The target is histone deacetylase complex subunit SAP18 from Heterotrichida.

Target sequence: MDRRRIDRKKTCPLLLRVFWKEEQEISPESLKNRGNELEQDEVRLYTWKDATFREIADMLKEHIPGTRRKNAELNFYFIRPNLEGGLERKDIGTVNTIKRGEVDFMTLNQLRFVTGDYLGLTIKYTWNNLKDLYSV

Starting binder sequence: SEEEIKKELKEIVKKYFPAAVPDFRNFEDFLIFLKFLFRQAGVDFKKLKEEAGENFLKVLKDKLVQVLKQEGYEPQ

Co-folded model of the target and the binder:
Amino acid sequence: MDRRRIDRKKTCPLLLRVFWKEEQEISPESLKNRGNELEQDEVRLYTWKDATFREIADMLKEHIPGTRRKNAELNFYFIRPNLEGGLERKDIGTVNTIKRGEVDFMTLNQLRFVTGDYLGLTIKYTWNNLKDLYSV
Amino acid sequence: SEEEIKKELKEIVKKYFPAAVPDFRNFEDFLIFLKFLFRQAGVDFKKLKEEAGENFLKVLKDKLVQVLKQEGYEPQ
Repeated sequence: MDRRRIDRKKTCPLLLRVFWKEEQEISPESLKNRGNELEQDEVRLYTWKDATFREIADMLKEHIPGTRRKNAELNFYFIRPNLEGGLERKDIGTVNTIKRGEVDFMTLNQLRFVTGDYLGLTIKYTWNNLKDLYSV
Repeated sequence: SEEEIKKELKEIVKKYFPAAVPDFRNFEDFLIFLKFLFRQAGVDFKKLKEEAGENFLKVLKDKLVQVLKQEGYEPQ
């Protein structure tokens, strides 16, 4: 079922909790037991359910340096409650910082985001960024 | 006083966005929300803070009221 654009002026924005890592994936278990795995940062964003992942990626540029690197791959996935009381990962897809793609146009409501869901982000650097990564 | 202005800011936001209030753990979280609102209106929060200096909270309150009117937000 397609979700129409909402009237943002009449809708309270929602809190989007973003957890991120470079080159590594965030497991649902790591967020459930955060006291032992507190290496990824959290970014708190406000937006609406009609936000696209291109819009979300653009907002993250202000908070996460890696999302500003040319040709970086931003791999998004949800980490959300399952019916058995745990957390599960649901893959979304990848937004490239320069190239346009299919995920750019997907929205939170099309993917059935609900309050309490976490947004996971794995930043993967491409070949074109190799000189910057190598010089570290 | 700064505390009175902070209270006024919080009351304005509560009037327009009561569903967001439980998410604010502290004043820093509140400012993240204001930064978001200003971004939607094309207002550069960092520049506003730099230009306001020591009057930041007062300028912030005045700008918030302006943004709410200009963007057509309605109180709850």

All structures and binding outcomes here are computed predictions, and none comes from an experiment.

Problem: The starting binder has no reliably modelled position on the target, so its contacts are unknown. What happens if its third helix receives K to R at position 35, F to M at 36, R to W at 39 and Q to Y at 40?

Solution: The mutant is a better predicted binder and becomes the running best. R35 forms a salt bridge with target E62 and rests against H63. M36 nestles among target P13, Y46, W48 and M59, while W39 covers target D58, M59 and E62. Y40 hydrogen-bonds to target R8 and E55 and leans on W48. Nonpolar packing bordered by polar bonds probably anchors the helix, though no single replacement can take the credit.

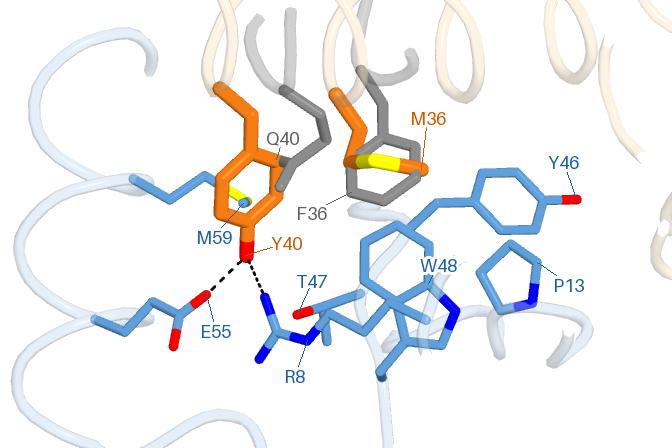
F to M at 36 and Q to Y at 40 near target P13, Y46, W48 and E55, with old side chains gray, new ones orange and target residues blue. In every panel, a dashed line is a polar contact in that particular model; the discussion ignores those that don't recur across predictions.

Problem: Binder P18 and G72 graze target K9, A19 makes no lasting contact, and F33 lies against target P13 and Y46. What follows from P to V at position 18, A to G at 19, F to M at 33 and G to N at 72?

Solution: The mutant ranks lower, and its placement becomes uncertain. Losing an aromatic ring or changing backbone flexibility could be responsible, but these effects cannot be separated here.

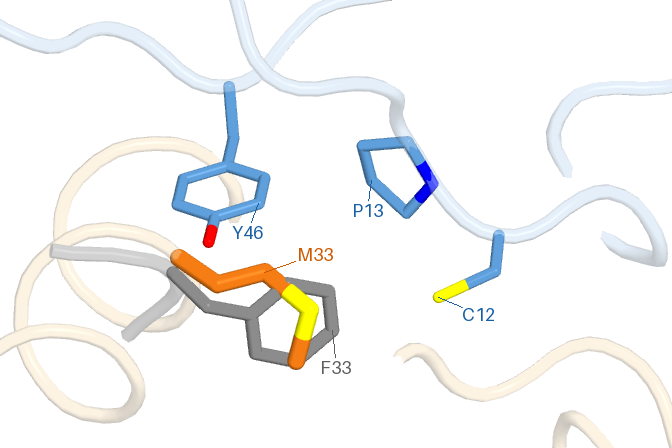
F to M at 33, with target C12, P13 and Y46.

Problem: A20, in the binder's second helix, only brushes target C12. How does A to I at position 20 fare?

Solution: The modelled interaction gets much stronger, and this mutant becomes the running best. I20 reaches target C12, L14 and Y46, apparently filling a hydrophobic patch that alanine is too small to cover. Its surroundings also shift: binder F17 and A19 settle against target C12 and binder R25 against target R44, while binder P22 loses its contacts.

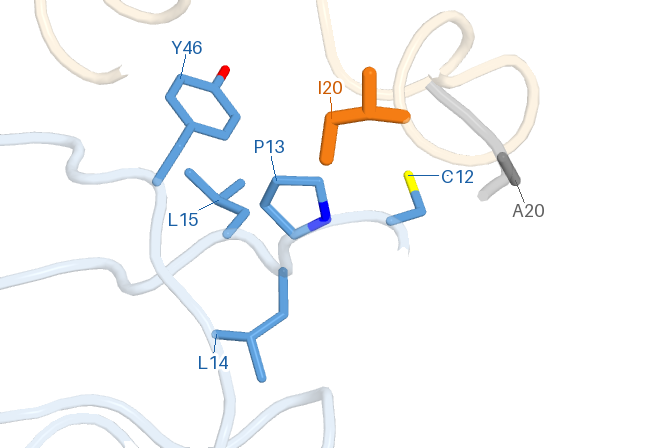
A to I at 20, with target C12, L14 and Y46.

Problem: R25, in a binder loop, lies against target R44 although both are positively charged. What does R to E at position 25 do?

Solution: It is predicted to be very harmful. The binder no longer has a dependable position, despite the opposite charges on offer. The contacts do not explain this, though glutamate might clash electrostatically with the binder's nearby D29.

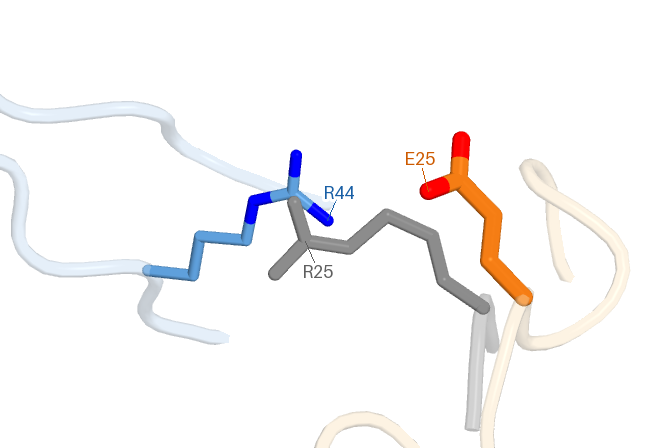
R to E at 25, with target R44.

Problem: In the running best, binder Y40 hydrogen-bonds to target T47 and E55 and lies against W48, E55 and M59. What is the effect of Y to N at position 40?

Solution: Predicted binding weakens sharply, and no clear arrangement of the complex emerges. Asparagine can form hydrogen bonds, but it probably lacks the reach and broad ring needed at this site.

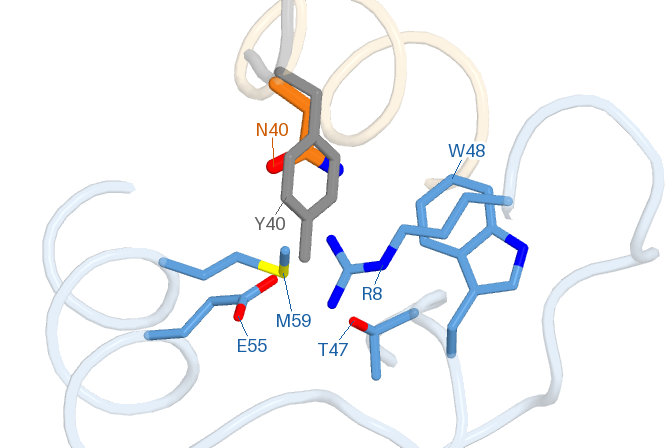
Y to N at 40, with target T47, W48, E55 and M59.

Problem: D29, in the binder's third helix, sits against target R44 and forms a salt bridge with it. How does D to F at position 29 compare?

Solution: This mutant is a poorer predicted binder. F29 only skims target N36 and R44, while binder F24 leaves target Y46 and binder R25 leaves target R44. Losing the salt bridge likely loosens the neighbouring loop too.

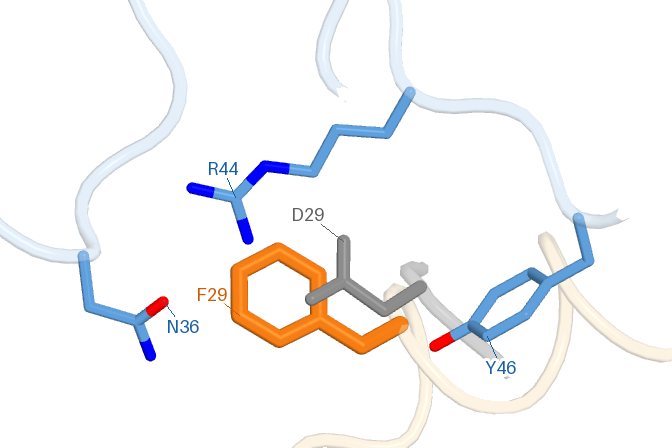
D to F at 29, with target N36, R44 and Y46.

Problem: Binder A19 touches target C12, binder F24 and F33 touch target Y46, and F33 also meets target P13. Binder E74 rests on target K10 and makes a backbone hydrogen bond with K9. What comes of A to V at position 19, F to Y at 24, F to Y at 33 and E to D at 74?

Solution: The mutant ranks far lower and cannot be placed with any certainty. Each replacement looks conservative, but extra hydroxyls or branching may fit poorly on a snug surface. Which one matters is unresolved.

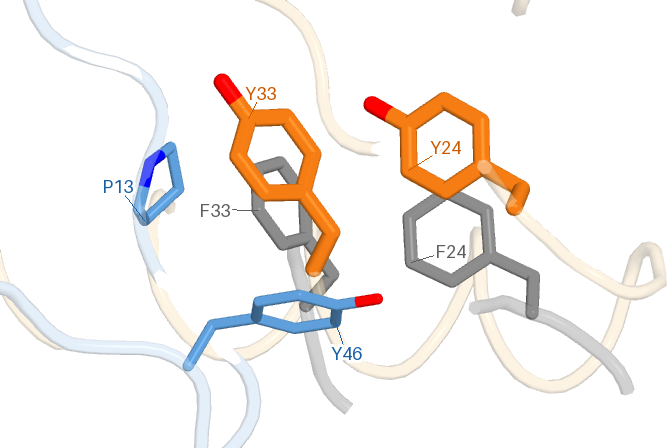
F to Y at 24 and at 33, with target P13 and Y46.

Problem: Binder I20 contacts target C12, L14 and Y46. What happens when its isomer takes over, with I to L at position 20?

Solution: The modelled interaction gets much weaker. L20 keeps target Y46 but meets P13 in place of C12 and L14. Binder R25 and D29 lose their packing against target R44, and binder R35 loses a hydrogen bond to the backbone of target E62. With alanine also inferior, the site seems to need both isoleucine's bulk and its branching near the backbone.

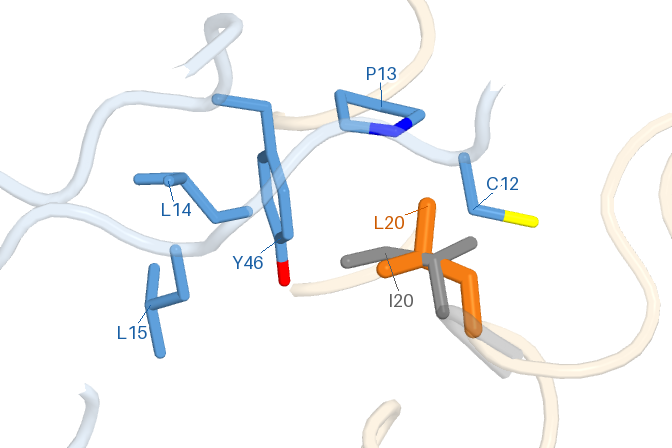
I to L at 20, with target C12, P13, L14 and Y46.

Problem: Binder R25 has its charge close to that of target R44, which it touches. What about an uncharged ring there, with R to Y at position 25?

Solution: The replacement is predicted to weaken binding greatly. Y25 still lies against target R44, so the contacts offer little explanation. Since glutamate also does poorly, arginine may help hold the binder's own loop in shape.

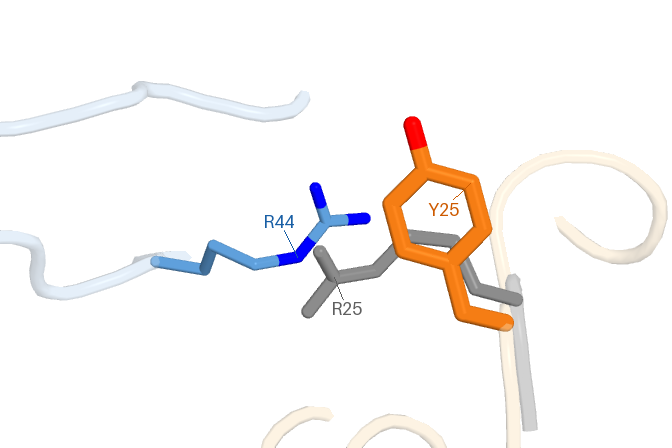
R to Y at 25, with target R44.

Problem: Binder D29 pairs its negative charge with target R44. How does the polar exchange of D to H at position 29 turn out?

Solution: The mutant ranks far below the running best. H29 hydrogen-bonds to target R44, but binder F24 and R25 lose their target contacts, as they do with phenylalanine here. A hydrogen bond from a mostly neutral ring seems a poor substitute for the salt bridge.

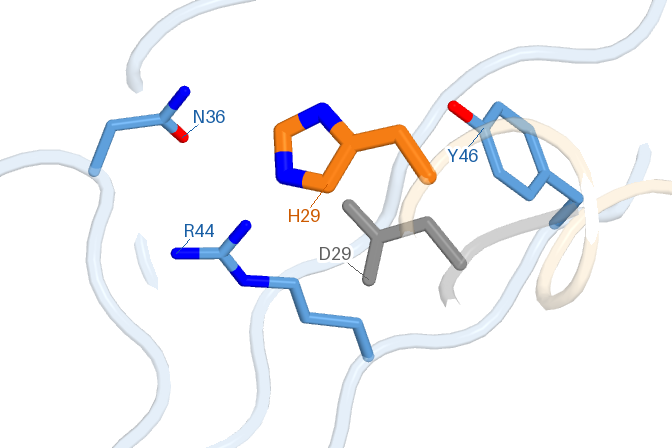
D to H at 29, with target N36, R44 and Y46.

Problem: Binder Y40 lies on target W48 and M59 and bonds to T47 and E55. What is the result of Y to D at position 40?

Solution: It is predicted to be very harmful, leaving the binding geometry undefined. Like asparagine, aspartate gives up the ring, and it may also be repelled by target E55.

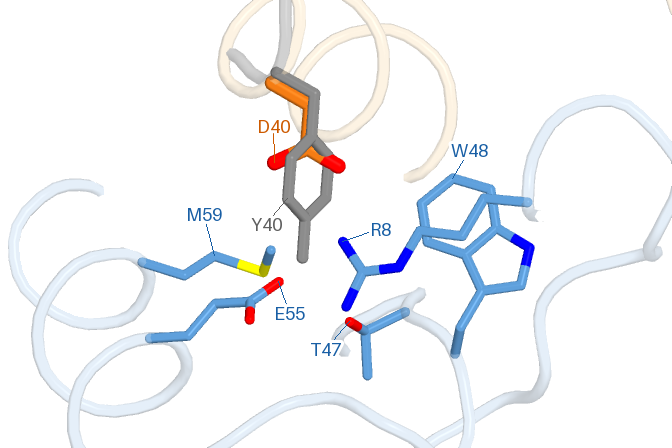
Y to D at 40, with target T47, W48, E55 and M59.

Problem: F24, in a binder loop, rests against target Y46. What does F to A at position 24 do?

Solution: The mutant is a far poorer predicted binder, with no settled position on the target. A methyl group probably cannot replace the ring in covering target Y46 or supporting the loop.

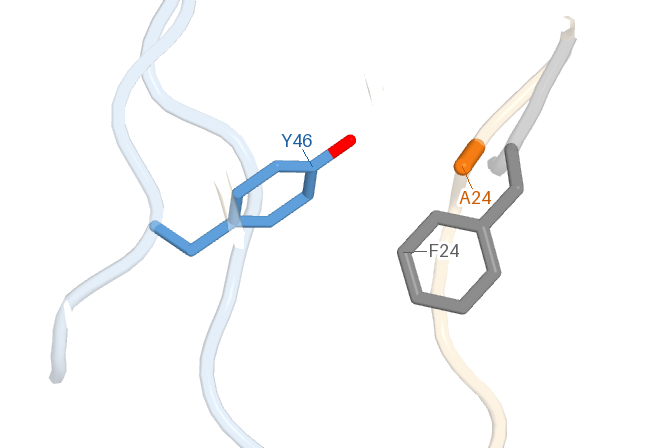
F to A at 24, with target Y46.

Problem: The partners of binder Y40 include the acidic target residue E55, alongside T47, W48 and M59. How does Y to K at position 40 fare?

Solution: Predicted binding falls steeply, and the model finds no convincing placement. Lysine could in principle pair with target E55, but neutral, negative and positive replacements have now all lost ground. The shared cause is probably the loss of tyrosine's ring and precisely placed hydroxyl.

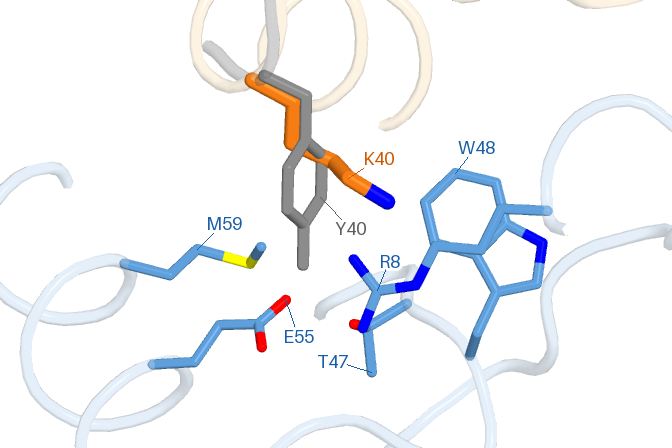
Y to K at 40, with target T47, W48, E55 and M59.

Problem: Q76, at the binder's C-terminus, makes only glancing contact with target K10. What follows from Q to R at position 76?

Solution: The modelled interaction gets much weaker. R76 finds no lasting partner, and the interface shifts: binder F17 and A19 leave target C12, binder P22 moves onto it, and binder I20 picks up target K10 and T11. Repulsion from this basic target loop is a plausible cause.

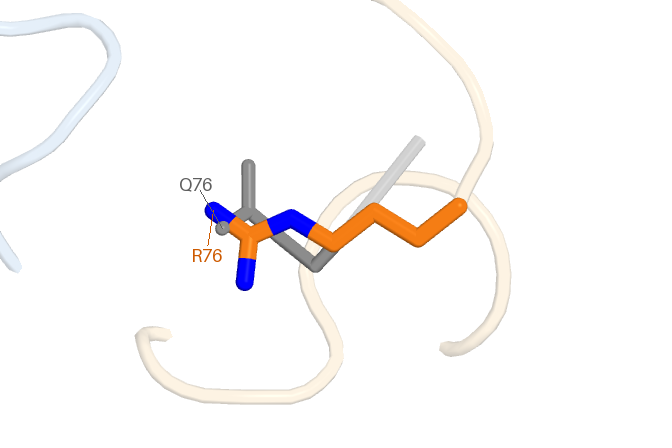
A close-up of Q to R at binder position 76.

Problem: Binder D29 holds target R44 through a salt bridge. What happens with the same charge on a longer side chain, D to E at position 29?

Solution: The replacement is predicted to weaken binding. E29 merely brushes target R44 and Y46, and binder R25 no longer rests on target R44. None of the replacements here keeps the salt bridge, which suggests that aspartate's length matters along with its charge.

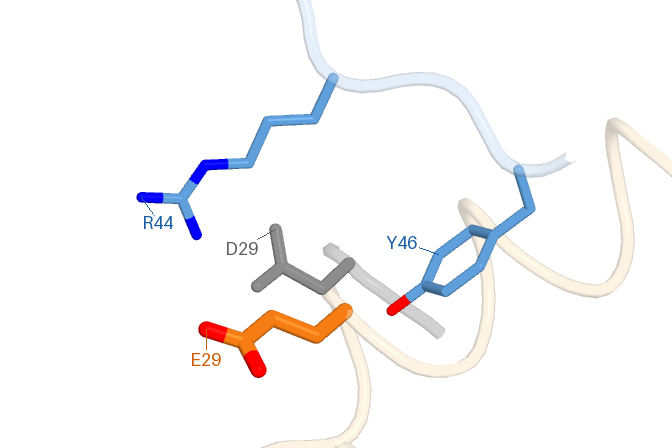
D to E at 29, with target R44 and Y46.

Problem: Binder W39 spreads over D58, M59 and E62 on a target helix. What is the effect of W to T at position 39?

Solution: The mutant ranks much lower. T39 makes no steady contact, binder R35 loses its bond to the backbone of target E62, and binder Y40 loses target T47 and M59. The broad indole ring appears to cover the helix while steadying its own neighbours.

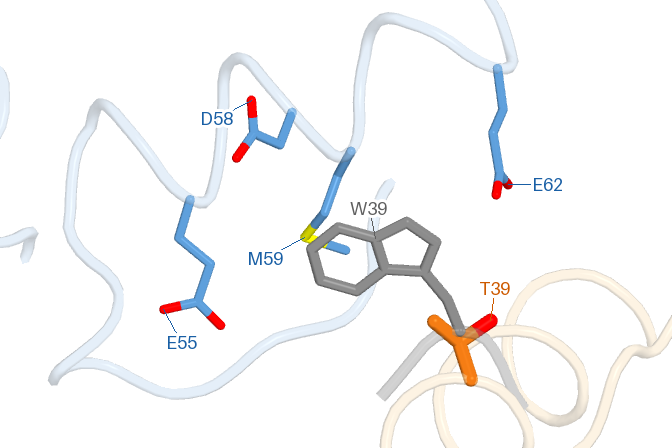
W to T at 39, with target D58, M59 and E62.

Problem: G72, in a loop near the binder's end, just reaches target K9. How does G to Y at position 72 compare?

Solution: It is predicted to be very harmful. Y72 does lie against target K9 and W48, and binder Y73 gains target K10. However, binder E71 loses its backbone hydrogen bond to target K9, and binder R25 and D29 lose packing against target R44. Glycine may permit a turn that tyrosine distorts, so added contact need not mean a better fit.

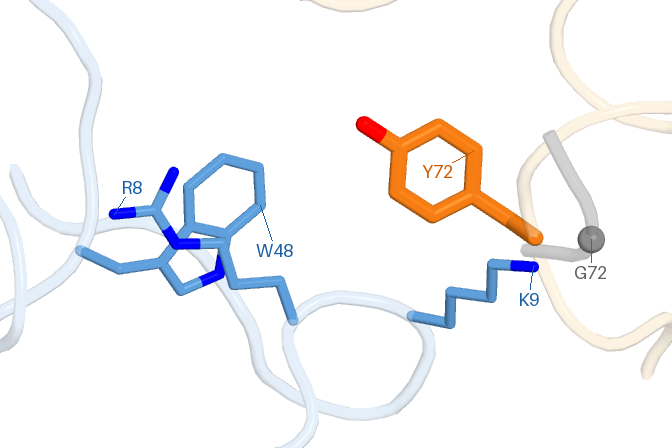
G to Y at 72, with target R8, K9 and W48.

Problem: I32, in the binder's third helix, lies against target Y46. What comes of I to N at position 32?

Solution: The replacement is predicted to be helpful, and the mutant becomes the running best. N32 only lightly touches target Y46 and H63, and binder D29 loses packing against target R44 while keeping its salt bridge. These contacts do not account for the gain, although a small polar residue may suit a partly exposed edge.

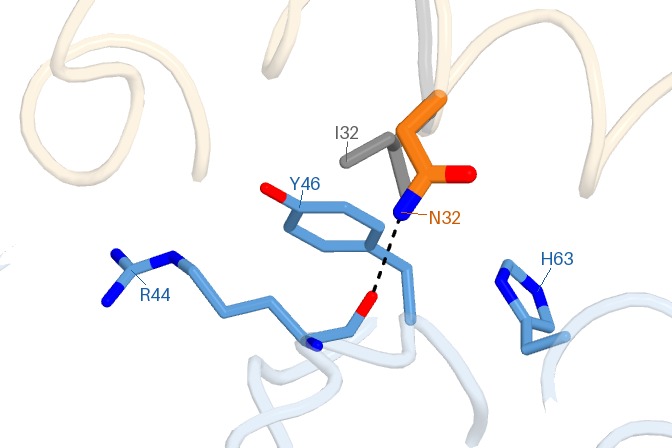
I to N at 32, with target R44, Y46 and H63.

Problem: Binder F33 contacts target P13 and Y46. What does F to M at position 33 do when it is the only replacement?

Solution: The modelled interaction gets much weaker. M33 touches the same target residues, and binder D29 and N32 even gain packing against target R44 and Y46, respectively. The contacts alone do not explain the drop, but a flat, rigid ring probably fits against proline and tyrosine better than a flexible chain does.

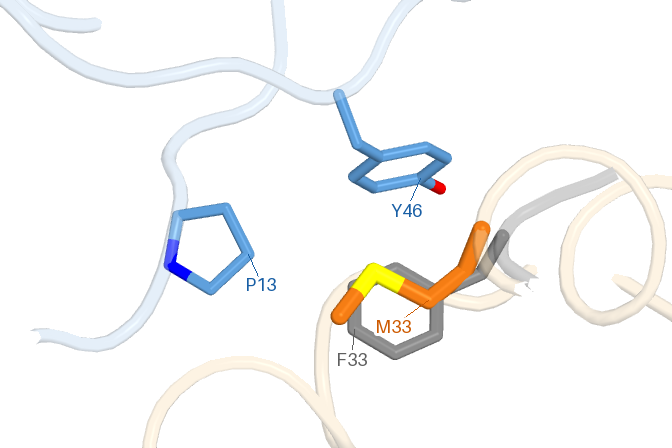
F to M at 33, with target P13 and Y46.

The best design overall carries A to I at position 20, I to N at 32, K to R at 35, F to M at 36, R to W at 39 and Q to Y at 40. It is a far better predicted binder than the start, and its interface is modelled with confidence.

Final binder sequence: SEEEIKKELKEIVKKYFPAIVPDFRNFEDFLNFLRMLFWYAGVDFKKLKEEAGENFLKVLKDKLVQVLKQEGYEPQ

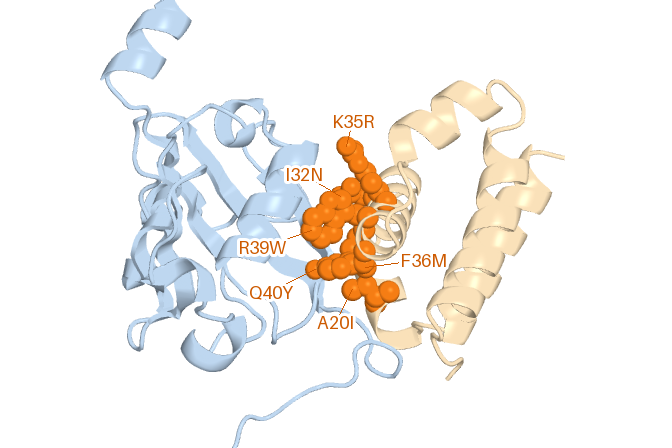
The whole final complex, with the target pale blue, the binder pale orange and side chains that differ from the start as orange spheres.

For this target, the predictions favor closely fitted hydrophobic side chains over its C12, P13, L14 and Y46: isoleucine at binder position 20 and phenylalanine at 24 and 33. They also favor large aromatics on the neighbouring surface, with binder W39 over target D58, M59 and E62, and binder Y40 against target W48 while bonding to T47 and E55. Binder M36 lies between these patches and binder R35 pairs with target E62, though neither is tested alone.

Around the edges, the predictions favor a short acid at binder position 29 facing target R44, arginine at 25 despite the like charge, and asparagine over isoleucine at 32. The binder's E71, Y73 and E74 hold the target loop at K9 and K10, where a bulky ring at binder position 72 or a positive charge at 76 is best avoided. The predictions also weigh against shrinking the aromatic anchors, and against assuming that similar residues, such as leucine and isoleucine or glutamate and aspartate, are interchangeable.